Client: What chemical problem does this site on FlgD, the basal-body rod modification protein, pose for a nanobody?

The target sequence is: MATTATSTSTNPAADIYSSLNGKSTTTTNSANSMGEAESRFLKLLTTQMKNQDPLNPLDNAQVTSQLAQISTVNGIEKLNTTLSQLIDGQAQSQALQAASLVGHGVLVAGNAFPLANGTAVAGFELEGGADKVSITIKDANGVAVRTLTMDDVDAGVHPFAWDGKNDDGTVLASGDYSFDVTATQGNDKVKVTKLQYGIVNSVAGSATGVVANLGSLGKFGMNDIKQIL

The starting nanobody, numbered sequentially along its chain, is: QVKLQESGGGLVQPGESLTLSCAVSVRSLNFYDMGWYRQAPGKQREMVASINLPGITKYLDSVKGRFTVSRDNTKNTVKLQMNSLKPEDTAIYYCNARLYRSYGAIDYWGQGTQVTVSS

Predicted starting complex, target first:
Amino acid sequence: MATTATSTSTNPAADIYSSLNGKSTTTTNSANSMGEAESRFLKLLTTQMKNQDPLNPLDNAQVTSQLAQISTVNGIEKLNTTLSQLIDGQAQSQALQAASLVGHGVLVAGNAFPLANGTAVAGFELEGGADKVSITIKDANGVAVRTLTMDDVDAGVHPFAWDGKNDDGTVLASGDYSFDVTATQGNDKVKVTKLQYGIVNSVAGSATGVVANLGSLGKFGMNDIKQIL
Amino acid sequence: QVKLQESGGGLVQPGESLTLSCAVSVRSLNFYDMGWYRQAPGKQREMVASINLPGITKYLDSVKGRFTVSRDNTKNTVKLQMNSLKPEDTAIYYCNARLYRSYGAIDYWGQGTQVTVSS
């Protein structure tokens, strides 16, 4: 406000408010610019008071009100900065708490059922209780190779594992298999959501919460994890 | 009703081996984490070995390298191979099956089988 700082009329702060309300309020170094603008405004006001004729005093109430408005904007900028720092700290704290998941297996929505190292792991989520649940494991050609059965199953998440053996106990080759789940309560079908297994390779904080990296399965938020195994 | 039946316990000399077996009366063992616990007279029950759904095993430090847990989900059985037995391994050994639920877990226990290693 160097050029308008020599203006001694009734609204020298109007140029300062234009700067505060203009493009400089939202992007770069606005807090430093606002502090410098306040200092220059106070210096200018002090110089005007030293040179002021006692018979024509400044309207101190108007200047005081406009200076208070500038101070309020600077306080809001500091609050926004502090709030941003608190949000970043909360995200990092949540990520550190979730770090215990690293190396653990989890269940998330999806259909992957790879048989590797003699094991395939998956799960299902029931919307309601079921008298009978049947899982049919199929090879890459869709041919059923194993059936798993459970009676009287509660609503919620249910993990299961497969050792790669067919119904006869024969060990099958590693590869990508599939499974179907049917659940019934009396004569009624119960809604089933299939779940896939992944190992948490890492976790990271973000502005929207903690994200777990399950490698080739992708990234999942903490609310996407149905079960920790 | 889930029922577990342990077998294979008995009296042995130090350094000998035993195999404990647990038959589980379920349609599919594929839904259960399995484990072996033991309780010596006057002591609390302690986990000896576990094998979870993916097949990951855990062992009590004093039995690592001597004991091996395995499961056969086709026969609904769990085994504990106990090698190089010591007198401090004397206890009642219990089979455990754990069924996960959305809010916690249900544990099922066998009646136990006695293992005695003579001093």

Consultant: A binder must cover hydrophobic side chains on beta strands while satisfying nearby backbone groups and charges. All structures and binding outcomes here are computed, not measured.

Client: How does the nanobody mutant p.Ser28Tyr + p.Pro54Ile + p.Leu99Phe fare?

Consultant: It ranks lower than the start, which remains the template, our best design so far. In the template, Ser28 touches target Leu148, Pro54 meets target Val121 and Tyr197, and Leu99 rests on target Met150. The mutant has no reliable placement, and no single swap can be blamed.

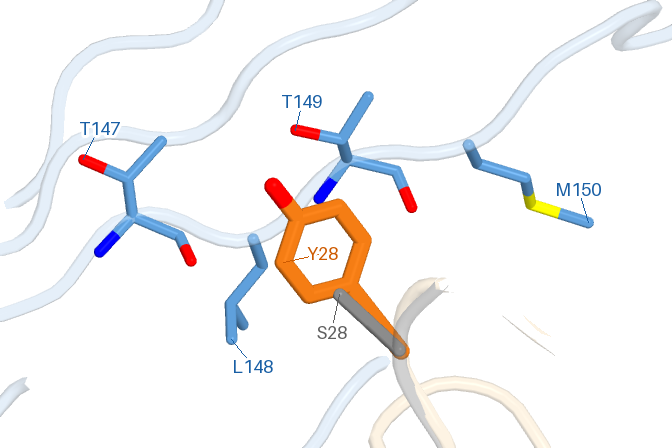
The p.Ser28Tyr swap is overlaid on the template pose near target Leu148 and Thr149, with the old side chain gray, the new orange and target residues blue. Here and below, any dashes link polar atoms that lie close in one sampled model; only those that persist from model to model count as bonds in the text.

Client: What about p.Leu53His?

Consultant: Predicted binding is much weaker. Leu53 in CDR2 lies against target Pro159, Phe160 and Ala161. Histidine leaves the pose uncertain, and its polar ring probably suits that nonpolar patch poorly.

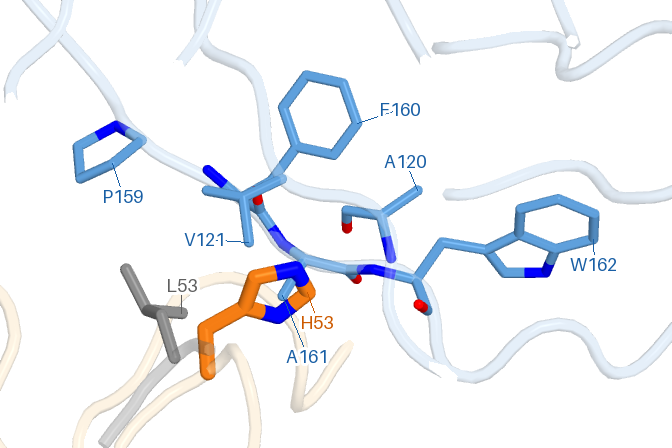
Here p.Leu53His is overlaid on the template pose beside target Pro159, Phe160 and Ala161.

Client: And p.Ser28Arg + p.Tyr32Met + p.Pro54Trp?

Consultant: It is far inferior by the score. Tyr32 only grazes target Met150, while the other swaps enlarge small interface residues. Crowding is plausible, but there is no dependable pose to confirm it.

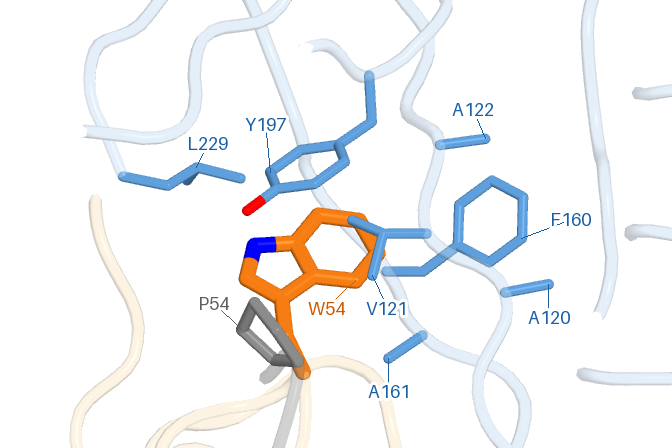
The template pose carries an overlay of p.Pro54Trp near target Val121 and Tyr197.

Client: What does p.Asn30Ser + p.Pro54Leu + p.Ala105Ser do?

Consultant: It is predicted to be neutral, so the template stays. Ser30 keeps the hydrogen bonds to the backbone of target Ala161 but loses the packing there. Leu54 retains target Val121 while losing Thr119 and Tyr197, and binder position 105 makes no lasting contact. The pose shifts, bringing binder Phe31 against target Thr149.

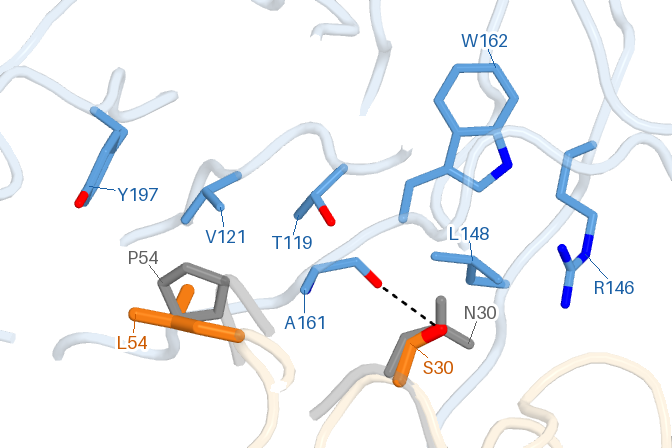
The swaps p.Asn30Ser + p.Pro54Leu appear with target Val121, Leu148 and Ala161.

Client: And p.Asn30Ile?

Consultant: That mutant ranks far lower and cannot be placed with confidence. Asparagine and serine both hydrogen-bond to target Ala161, so a branched side chain with no polar group may disrupt that pairing.

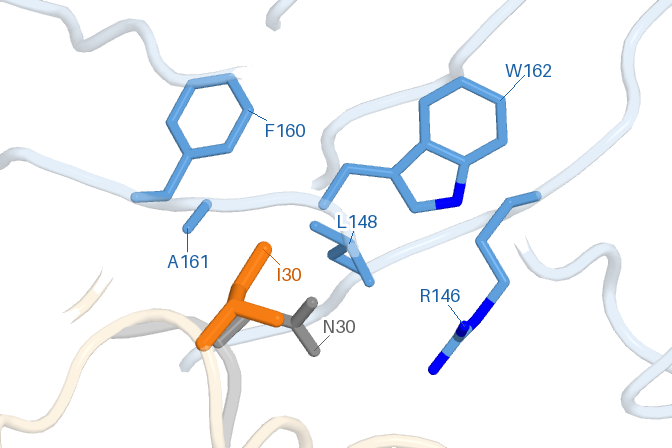
An overlay on the template pose shows p.Asn30Ile near target Leu148 and Ala161.

Client: How about p.Phe31Leu?

Consultant: It is predicted to be strongly deleterious. Phe31 in CDR1 nestles among target Ile135, Leu148, Met150 and Phe160. Leucine gives no trustworthy pose, perhaps because it underfills this hydrophobic cluster.

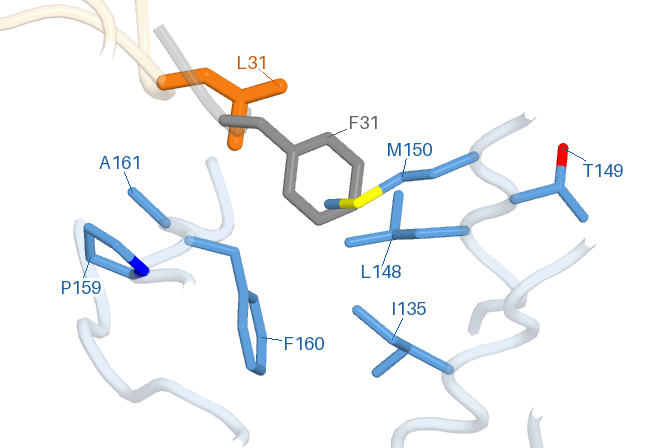
The p.Phe31Leu swap is shown among target Ile135, Leu148, Met150 and Phe160.

Client: And p.Phe31Trp?

Consultant: Predicted binding is again much weaker, with the pose unresolved. The larger ring may not fit where phenylalanine does, suggesting that shape matters as well as hydrophobicity.

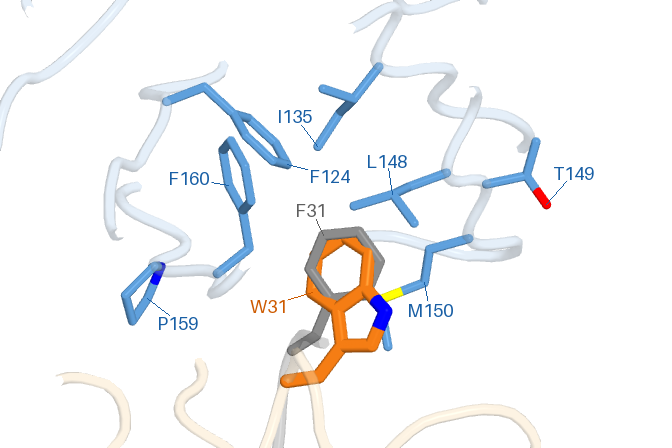
Target Phe124, Ile135, Met150 and Phe160 are drawn around p.Phe31Trp.

Client: What happens with p.Tyr32Gln + p.Tyr100Arg + p.Ser102Gln?

Consultant: It ranks far lower. In the template's CDR3, Tyr100 leans on target Pro159 and Ser102 hydrogen-bonds to the backbone of target Val157. Without a credible mutant pose, the contacts cannot identify the cause.

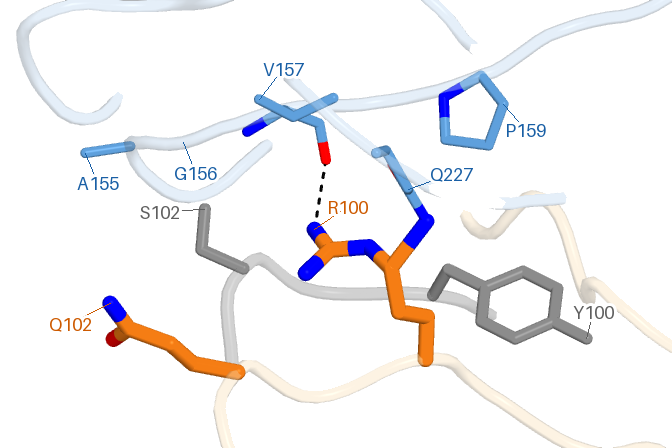
The swaps p.Tyr100Arg + p.Ser102Gln appear with target Val157 and Pro159.

Client: And p.Leu53Glu + p.Pro54Thr + p.Ser102Tyr?

Consultant: By the score it is far inferior, and its placement is uncertain. Glutamate would put a charge where Leu53 covers target Pro159 and Phe160. That could be costly, though the other swaps may contribute.

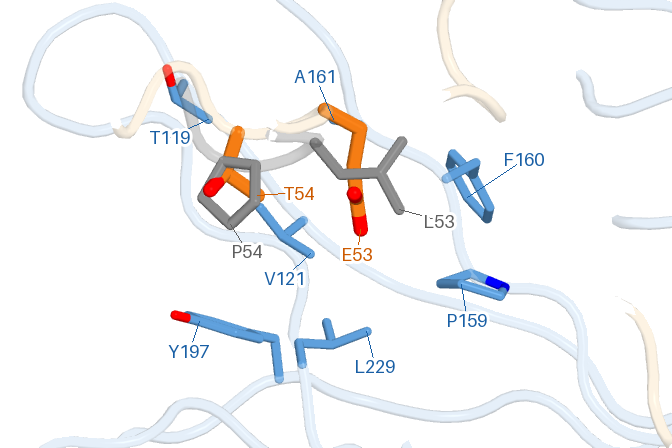
Overlaid on the template pose, p.Leu53Glu + p.Pro54Thr appear near target Val121, Pro159 and Phe160.

Client: What of p.Pro54Leu + p.Tyr100Arg + p.Arg101Pro?

Consultant: Predicted binding is far weaker, with no settled pose. Proline cannot make Arg101's salt bridge to target Asp154 and may distort CDR3, but that swap is not isolated.

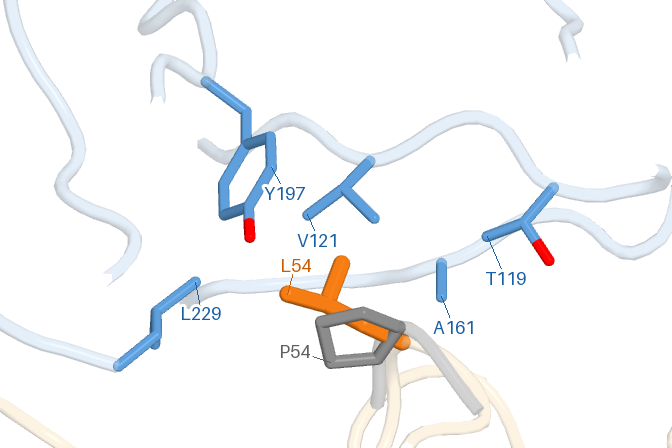
Here p.Pro54Leu is laid onto the template pose near target Thr119, Val121 and Tyr197.

Client: And p.Ser28Leu?

Consultant: The swap is predicted to be strongly deleterious. Ser28 sits against target Leu148 and hydrogen-bonds to the backbone of target Thr149. The mutant's pose is unclear; added bulk or the missing hydroxyl could be responsible.

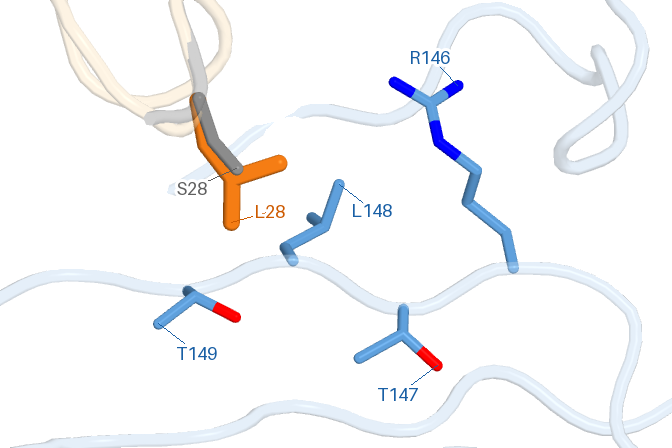
An overlay on the template pose shows p.Ser28Leu beside target Leu148 and Thr149.

Client: How does p.Pro54Ile do alone?

Consultant: It ranks higher and becomes the template. Ile54 keeps contact with target Val121 but gives up Tyr197 and the backbone hydrogen bond to Thr119, so the contacts do not explain the gain. The earlier triple containing it presumably suffers from its other swaps.

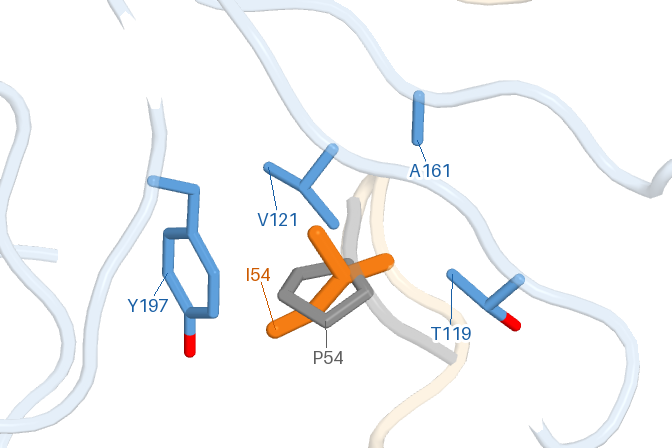
The p.Pro54Ile swap is shown with target Thr119, Val121 and Tyr197.

Client: What about p.Phe31Trp on this template?

Consultant: It is far inferior by the score and again lacks a reliable pose. The cluster around target Ile135 and Phe160 seems to prefer phenylalanine with either residue at binder position 54.

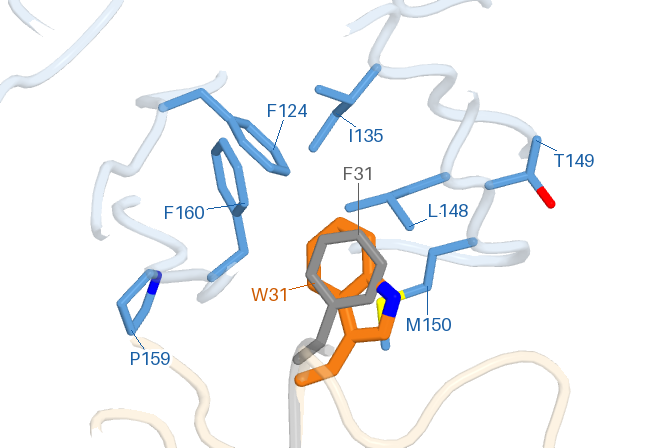
The p.Phe31Trp swap appears among target Ile135, Leu148, Met150 and Phe160.

Client: And p.Tyr100Arg alone?

Consultant: Predicted binding is stronger, and Arg100 joins Ile54 in the template. Before this swap, Tyr100 only brushes target His158; arginine lightly touches target Pro159 and Leu229. Such faint contacts leave the gain unexplained, but the losing combinations with Arg100 are evidently a poor guide to its own effect.

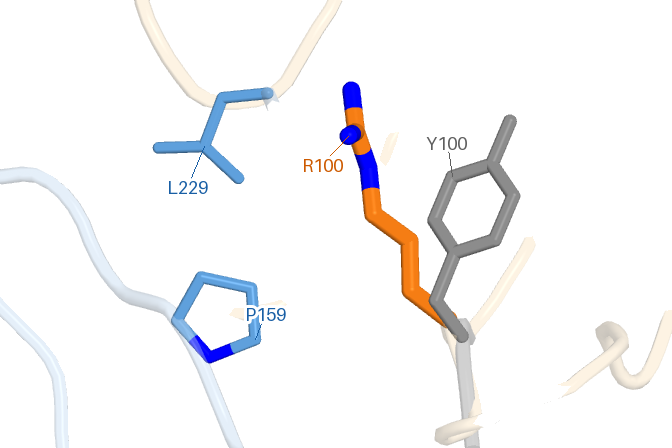
Target Pro159 and Leu229 are drawn beside p.Tyr100Arg.

Client: How about p.Ile54Ala + p.Arg98Lys + p.Ala105Ser?

Consultant: It is superior by the score, and all three swaps enter the template. Ala54 trades packing against target Val121 for a restored backbone hydrogen bond to target Thr119, while binder Arg100 settles onto target Pro159. Binder positions 98 and 105 have no persistent contact before or after, yet no swap can take sole credit.

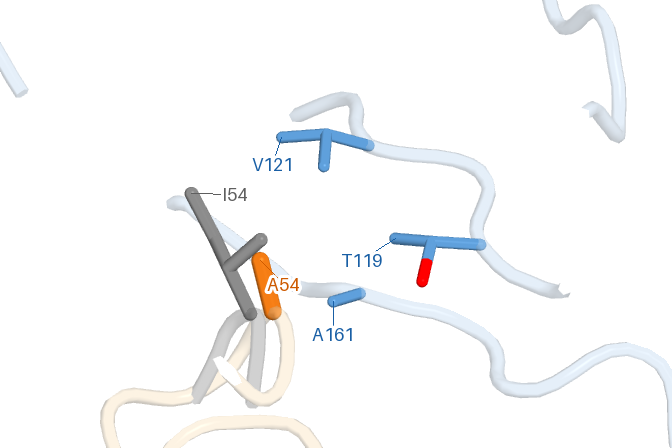
The p.Ile54Ala swap is shown with target Thr119, Val121 and Ala161.

Client: Which design is best overall?

Consultant: That mutant, which is p.Pro54Ala + p.Arg98Lys + p.Tyr100Arg + p.Ala105Ser relative to the start. It ranks far higher than the starting nanobody, and its interface is predicted with confidence.

Its sequence is: QVKLQESGGGLVQPGESLTLSCAVSVRSLNFYDMGWYRQAPGKQREMVASINLAGITKYLDSVKGRFTVSRDNTKNTVKLQMNSLKPEDTAIYYCNAKLRRSYGSIDYWGQGTQVTVSS

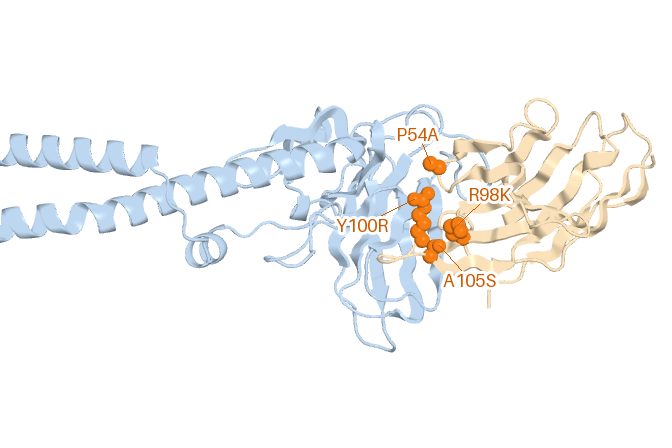
The whole final complex shows the target in pale blue and the binder in pale orange, with side chains that differ from the start as orange spheres.

Client: So what does this target want from a binder?

Consultant: The predictions favor keeping the CDR1 core: a small serine at 28, a compact hydrogen-bonding residue at 30, and phenylalanine at 31 in the target's hydrophobic cluster. They also favor nonpolar Leu53 over target Pro159 and Phe160. Around that core, binder Arg27 and Arg101 form salt bridges with target Asp151 and Asp154, Leu99 covers target Met150, and Ser102 bonds to the backbone of target Val157, although no single swap tests these.

The room for change lies at binder position 54, where isoleucine helps and alanine does better still in combination, and at 100, where arginine is favored over tyrosine. The predictions argue against bulk at 28, isoleucine at 30, resizing Phe31, and polar or charged side chains at 53.